Stepwise changes to an antibody Fv against a DUF7828 protein

The target was the DUF7828 domain-containing protein from Photorhabdus khanii.

Target sequence: MHKTILQDVKLYMAFDSEDHYVMANKAEASGNSQWFCTDCHCPLKLRNDTAGEETWFEHAPDDETKKAQVTGCSHLLSEIRKRVFMME

Starting Fv, with each chain numbered sequentially: VH: EVQLLESGGGVVQPGGSLRLSCAASGFDVYRHRMNWVRQAPGRGLEWVSAITAPEGRAYYADSVKGRFTISRDNSKNTLYLQMNSLRAEDTAVYYCAKKDPHPRGGFDFLIIAYWGQGTLVTVSS VL: DIVMTQSPLSLPVTPGEPASISCRSSQSLDFAPDIYLLDWYLQKPGQSPQLLIYLASNRASGVPDRFSGSGSGTDFTLKISRVEAEDVGVYYCMQTYKKPYTFGQGTRLEIK

This is the structural model for those sequences.
Amino acid sequence: MHKTILQDVKLYMAFDSEDHYVMANKAEASGNSQWFCTDCHCPLKLRNDTAGEETWFEHAPDDETKKAQVTGCSHLLSEIRKRVFMME
Amino acid sequence: EVQLLESGGGVVQPGGSLRLSCAASGFDVYRHRMNWVRQAPGRGLEWVSAITAPEGRAYYADSVKGRFTISRDNSKNTLYLQMNSLRAEDTAVYYCAKKDPHPRGGFDFLIIAYWGQGTLVTVSS
Amino acid sequence: DIVMTQSPLSLPVTPGEPASISCRSSQSLDFAPDIYLLDWYLQKPGQSPQLLIYLASNRASGVPDRFSGSGSGTDFTLKISRVEAEDVGVYYCMQTYKKPYTFGQGTRLEIK
């Protein structure tokens, strides 16, 4: 999976290691550092913009199995379809 | 279109076993969180089990933990519930249910959007 | 476990009249501002459950606007502004805040 498409998909919520929902803007305060995509269960990392006004999760697949699984993620497929439509 | 068709229900004695099947069409069962929910005759709904996708992590209600096993077979596009050590209180209609993403402006909450017709399990001596 | 308590359990209604169903949770379902992890289902006679309201107040696709949901924290309400014959069935609230997911006992709405 190329990092450019992964970096463009922003997720505002995730599952934590106990499979409970967590908001991106509250993720650090939760005391949990493991987050997973609600669709593909790919590991996520926490990001914010330069101004610190927006926080989101980004797909961060950490092995070849996770890289393969993330290609079927509905969030990524939706972004890919949107880009294909805009180019055509 | 999404369709879910349960089968495998029947009459069984206490301590017996049954395997329920949920044949899925219109989507890949491996790509969606799937659930079993049951309803005792004349009673309310009770969540029984879930399996995550794609990694297949299983969760169970305390009332069935250790006795029931949720699983999938991708080649048959089918969800299963293996029920062992059955008790009278397990008598119910068993529904298979599909969780769908429901994105709202960068949020994605999973909701149970599709239910099968149900299959009746009766545990009686 | 989060216990969900509905009232009333039986709700006879004259057609054209409003109806109101209460659901209380044993702990807060607040996930984020204006986001509450509570859904409502309707099970019509002889049918499987169908989603009616999600996240406390959002109507599912195809649900008439006479249905509305409200509430926060531990107290939630489903309202039908004008009951029709097709609304007969059992209404369930469900929390998805944490496993095990739990339903209320159900409210049977009947035409009297």

Every structure, gain, loss and neutral result described here was computed rather than measured.

1. Heavy-chain R33Y, in CDR-H1, was predicted to impair binding. It replaced a flexible, positively charged side chain with a neutral aromatic one. Neither design could be placed reliably on the target, so contacts could not explain the result. The starting Fv remained the baseline.

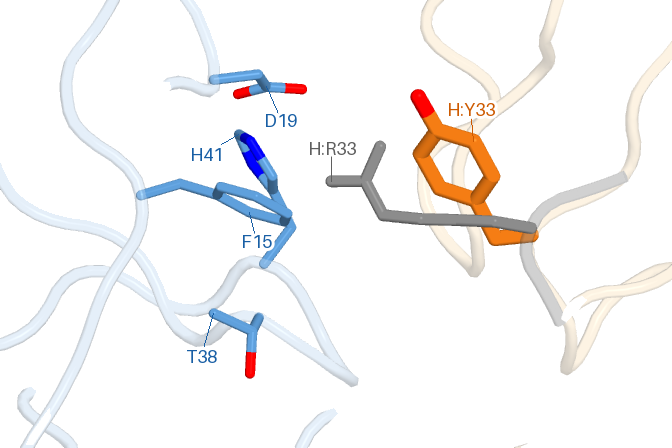
Heavy-chain R33Y with target Phe15, Asp19, Thr38 and His41, showing the old side chain in gray, the new one in orange and target residues in blue. The close-ups each come from a single predicted structure, whose polar contacts are dashed; the text counts only contacts that most of the models share.

2. Heavy-chain G106D/F107L was inferior by the score and was dropped. CDR-H3 received a negative charge in place of a flexible glycine and lost an aromatic ring. The binding mode stayed uncertain, and the two effects could not be separated.

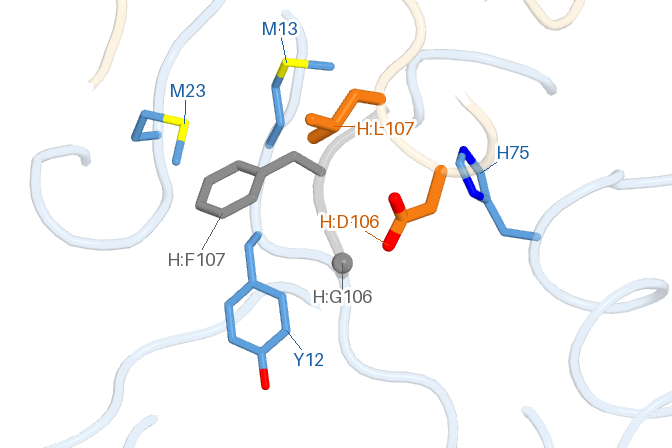
Heavy-chain G106D/F107L with target Tyr12, Met13, Met23 and His75.

3. Heavy-chain L110A was predicted to destabilize the complex. Shortening this CDR-H3 side chain removed hydrophobic surface, but without a dependable model of the interface no particular contact could be blamed. The baseline stood.

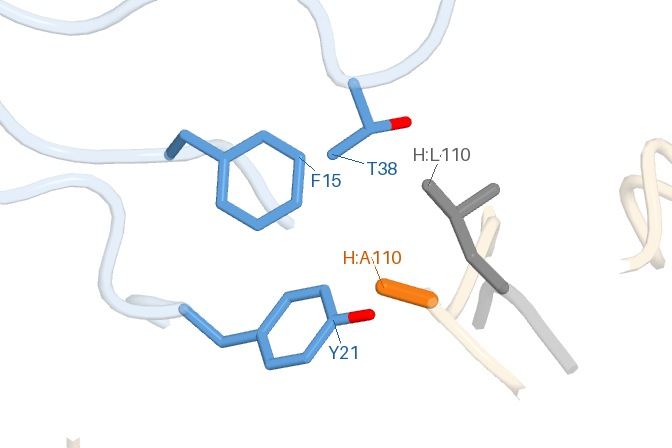
Heavy-chain L110A with target Phe15, Tyr21 and Thr38.

4. Heavy-chain P103F/D108G was predicted to improve binding and became the baseline. CDR-H3 now had a defined place on the target: Phe103 lay against target Asp39, Ser74 and His75, and the Gly108 backbone hydrogen-bonded to target Thr38. The added ring, greater backbone freedom or removal of a negative charge near target Asp39 might have helped, but neither change was tested alone.

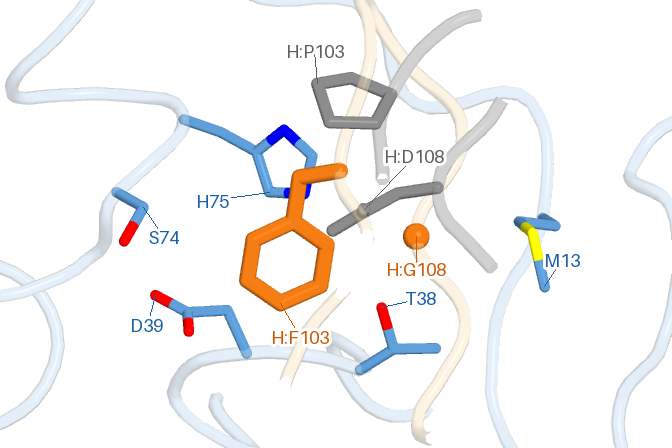
Heavy-chain P103F/D108G with target Met13, Thr38, Asp39, Ser74 and His75.

5. Heavy-chain P54G/P101L was superior by the score and was carried forward. In CDR-H3, Leu101 reached target Asp39, whereas the proline had made no consistent contact. In CDR-H2, Pro54 had rested on target Gln69, while Gly54 only grazed it and Cys40. Neighboring heavy-chain Glu55 left target His41 for a salt bridge with Lys66, although this brought it near the like-charged Asp63. Heavy-chain Arg57 settled against target Phe36, and heavy-chain Gly106 lost its backbone hydrogen bond with target Tyr12. Removing the prolines may have let both loops refit.

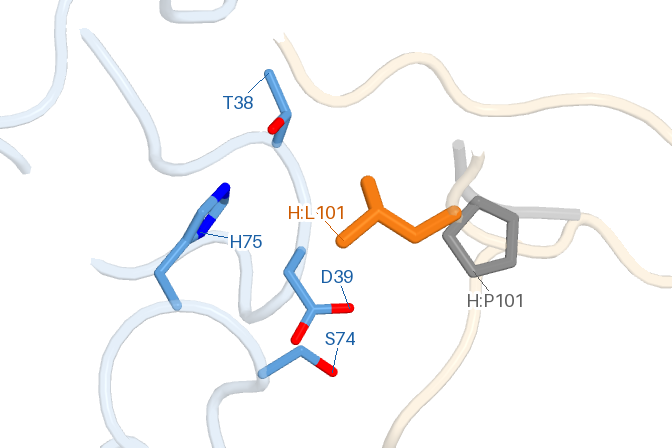
Heavy-chain P101L with target Thr38, Asp39, Ser74 and His75.

6. Heavy-chain V29L was predicted to impair binding and was not kept. Neither side chain at this CDR-H1 position consistently touched the target, so the contacts offered no explanation.

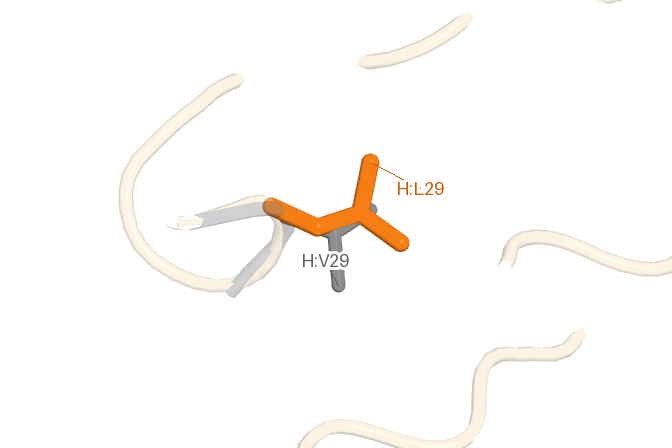
Heavy-chain V29L, with no target residue near enough to draw.

7. Heavy-chain Y30T/F103I left predicted binding about the same, and the baseline was retained. In CDR-H1, Thr30 lost the tyrosine's glancing contact with target Gln69. Ile103 covered target Ser74 and His75, where the baseline phenylalanine met only His75. Heavy-chain Gly106 regained its bond to target Tyr12, while heavy-chain Arg57 left target Phe36. A ring at position 103 appeared dispensable.

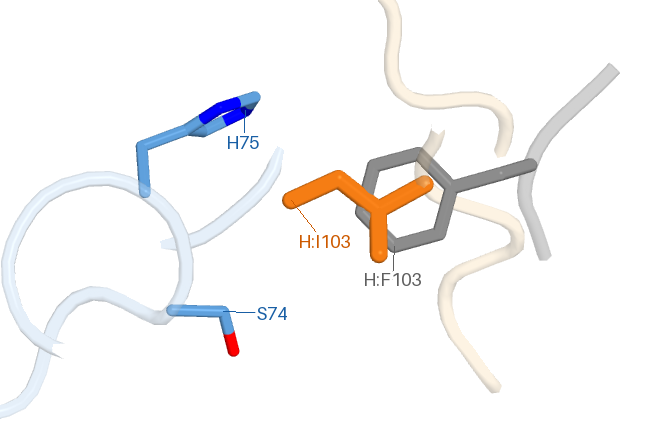
Heavy-chain F103I with target Ser74 and His75.

8. Heavy-chain F109Y/light-chain L37I was roughly equivalent by the score and was not adopted. The more polar Tyr109 in CDR-H3 stayed on target Tyr21 but lost Met13, while Ile37 in CDR-L1 met Tyr21 as leucine had. Heavy-chain Leu101 gained target His75, and the Gly106 and Arg57 shifts of step 7 recurred. These gains and losses may have cancelled.

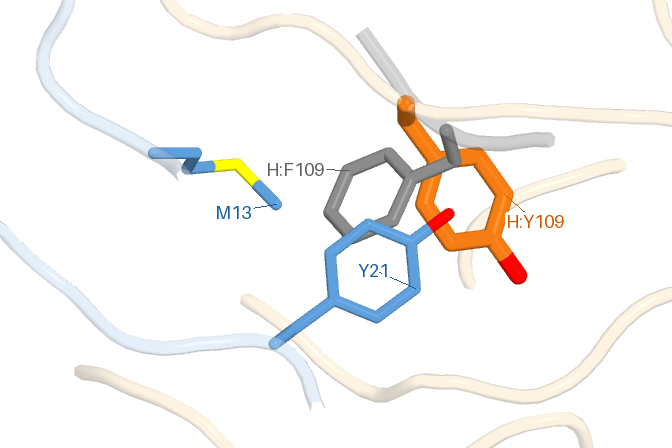
Heavy-chain F109Y with target Met13 and Tyr21.

9. Heavy-chain L110F was predicted to destabilize the complex and was discarded. Like leucine, Phe110 lay against target Phe15 and hydrogen-bonded through its backbone to Tyr21. However, heavy-chain Leu101 lost target Asp39 and heavy-chain Gly108 lost its bond to Thr38, suggesting that the larger ring displaced CDR-H3. New contacts from heavy-chain Tyr59 to target Ser17 and Glu18 did not compensate. Together with step 3, this pointed to a preference for intermediate size.

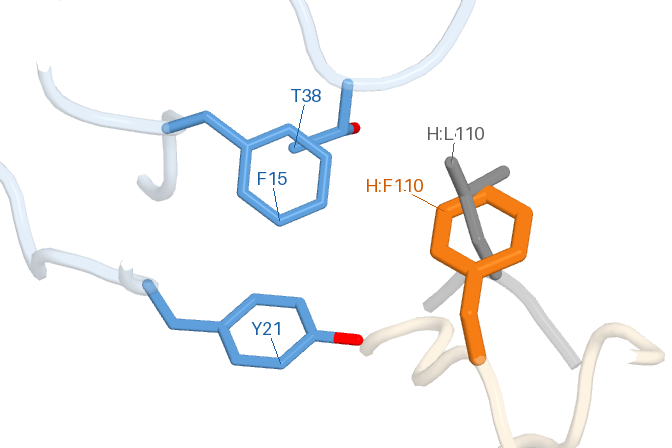
Heavy-chain L110F with target Phe15, Tyr21 and Thr38.

10. With heavy-chain Y30W/light-chain L37M, predicted stability was essentially unchanged, and the baseline stayed. The broader Trp30 ring engaged target Gln69 more fully, heavy-chain Arg31 hydrogen-bonded to that residue's backbone, and light-chain Met37 preserved contact with target Tyr21. The gains were perhaps offset as heavy-chain Gly108 lost its bond to target Thr38 and light-chain Phe31 left target Val22.

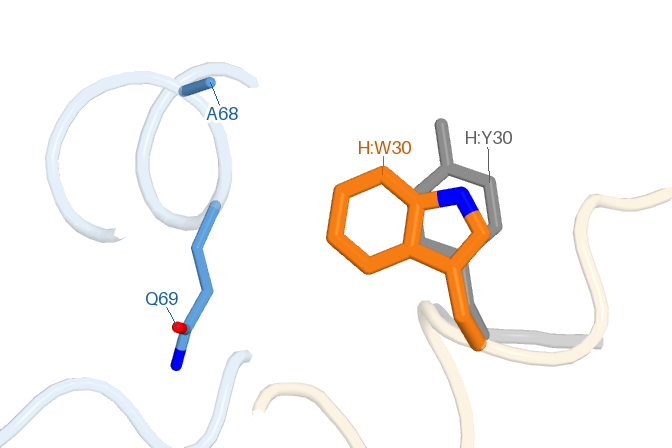
Heavy-chain Y30W with target Ala68 and Gln69.

11. Heavy-chain Y59N/light-chain L37I proved inferior by the score and was set aside. Tyr59 in CDR-H2 had lain against target Asp19, whereas the shorter asparagine made no lasting contact. Light-chain Ile37 only brushed target Tyr21, and light-chain Lys99 lost its hydrogen bond to the Asp19 backbone, although heavy-chain Arg33 gained bonds to target Thr38 and His41. Since L37I had been tolerated in step 8, Y59N was the likelier cause, though it was not isolated.

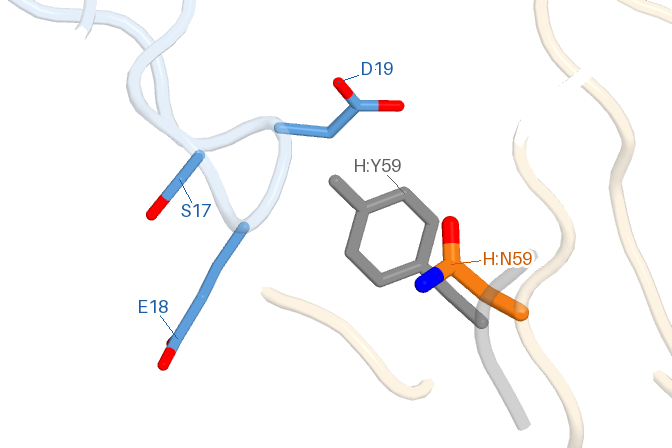
Heavy-chain Y59N with target Ser17, Glu18 and Asp19.

12. Heavy-chain F107L was predicted to stabilize the complex and entered the baseline. Leucine touched the same target residues as phenylalanine: Tyr12, Met13 and Met23. The contacts therefore did not explain the gain, although a smaller aliphatic group may have fitted this hydrophobic patch more easily. The loss in step 2 could have reflected G106D or the different baseline.

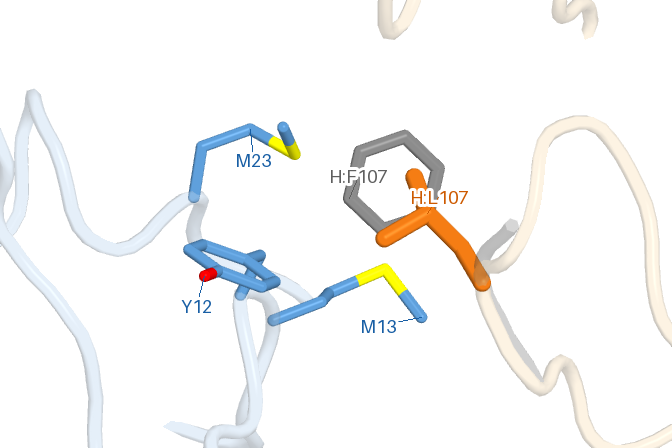
Heavy-chain F107L with target Tyr12, Met13 and Met23.

13. Heavy-chain A53P was predicted to impair binding, so alanine was kept. It had only skimmed target Asp39, Cys40 and His41, while proline sat closely against the latter two. Heavy-chain Arg31 gained a bond to target Gln69, but heavy-chain Arg57 left target Phe36 and light-chain Lys99 lost its bond to the target Asp19 backbone. Proline may have constrained CDR-H2 at the expense of the wider interface.

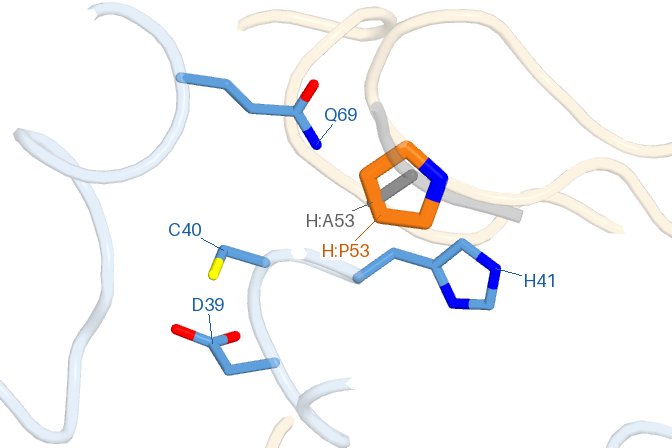
Heavy-chain A53P with target Asp39, Cys40, His41 and Gln69.

14. Heavy-chain G108I was far inferior by the score and was rejected. Isoleucine reached target His75 but lost the backbone hydrogen bond to Thr38. New heavy-chain contacts, from Arg33 to target His41 and from Tyr59 to target Ser17 and Glu18, did not rescue it. That bond had also vanished in the neutral step 10, so crowding or backbone strain from the branched side chain probably contributed.

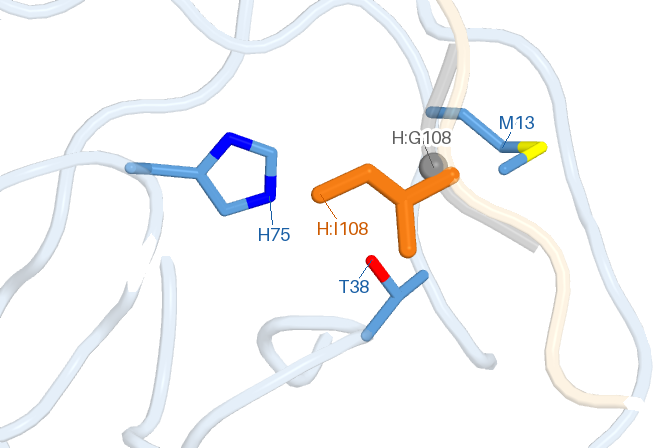
Heavy-chain G108I with target Met13, Thr38 and His75.

15. Heavy-chain T52V, in CDR-H2, was predicted to destabilize the complex and was not retained. Valine, similar in shape to threonine, still rested on target His41, but heavy-chain Arg57 lost target Phe36. The threonine hydroxyl may have helped to organize the loop.

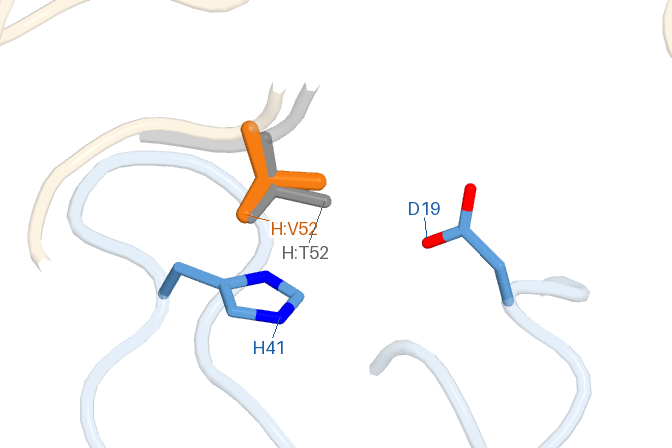
Heavy-chain T52V with target Asp19 and His41.

16. Heavy-chain T52A/F109L was predicted to impair binding severely, leaving the baseline in place. Ala52 scarcely reached target His41, while Leu109 still met target Met13 and Tyr21. Heavy-chain Arg57 traded target Phe36 for a hydrogen bond to Ser17 and a salt bridge with Glu18. Heavy-chain Arg33 gained a bond to target His41, and light-chain Lys99 lost its bond to the target Asp19 backbone. Step 15 suggested a cost for removing threonine, but losing the ring at 109 could also have mattered.

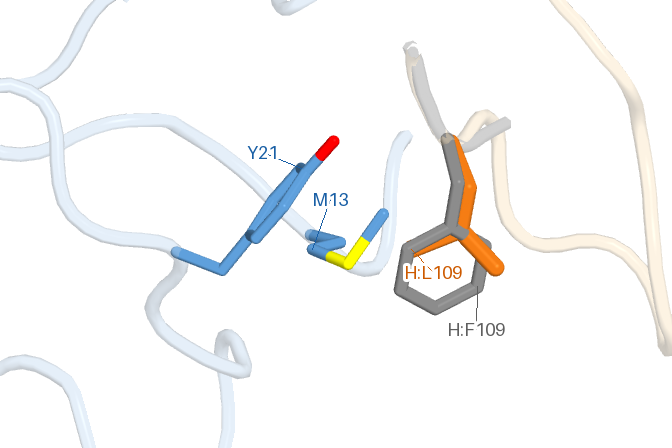
Heavy-chain F109L with target Met13 and Tyr21.

The best design came from step 12 and carried heavy-chain P54G/P101L/P103F/F107L/D108G with an unchanged light chain. It was far superior to the start by the score, and its interface was predicted with moderate confidence.

Final Fv: VH: EVQLLESGGGVVQPGGSLRLSCAASGFDVYRHRMNWVRQAPGRGLEWVSAITAGEGRAYYADSVKGRFTISRDNSKNTLYLQMNSLRAEDTAVYYCAKKDLHFRGGLGFLIIAYWGQGTLVTVSS VL: DIVMTQSPLSLPVTPGEPASISCRSSQSLDFAPDIYLLDWYLQKPGQSPQLLIYLASNRASGVPDRFSGSGSGTDFTLKISRVEAEDVGVYYCMQTYKKPYTFGQGTRLEIK

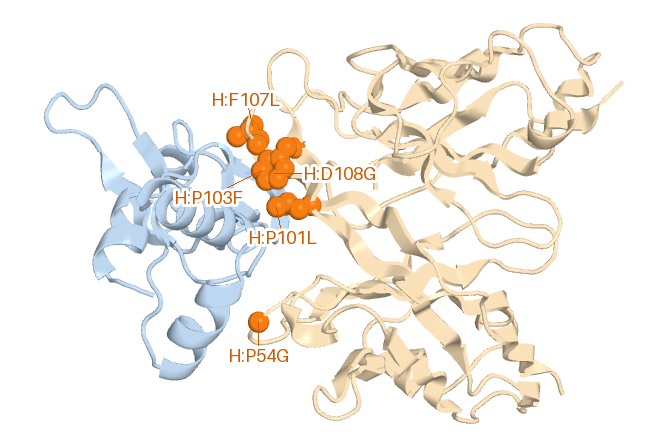
The whole final complex, with the target in pale blue, the binder in pale orange and side chains that differ from the start as orange spheres.

The predictions favored a hydrophobic heavy-chain CDR-H3 with closely matched side-chain sizes: Leu107 on target Tyr12, Met13 and Met23, an aromatic residue at 109 on Tyr21, and Leu110 on Phe15 and Thr38. In the same loop, Leu101 met target Asp39, and the backbones of Gly108 and Leu110 bonded to target Thr38 and Tyr21, respectively. Light-chain Phe31 extended the packing over target Met13 and Tyr21 to Met23.

Around this core, the favored model placed positive charges from heavy-chain Arg33 and light-chain Lys99 at target Asp19, with the heavy-chain Tyr59 ring alongside. Heavy-chain Thr52, Glu55 and Arg57 paired with target His41, Lys66 and Phe36, respectively. Heavy-chain positions 30 and 103 and light-chain position 37 seemed tolerant in the combinations tried. In the heavy chain, the predictions argued against branched bulk at 108, alanine or phenylalanine at 110, proline at 53, leucine at 29, tyrosine at 33, and removal of Thr52 or probably Tyr59.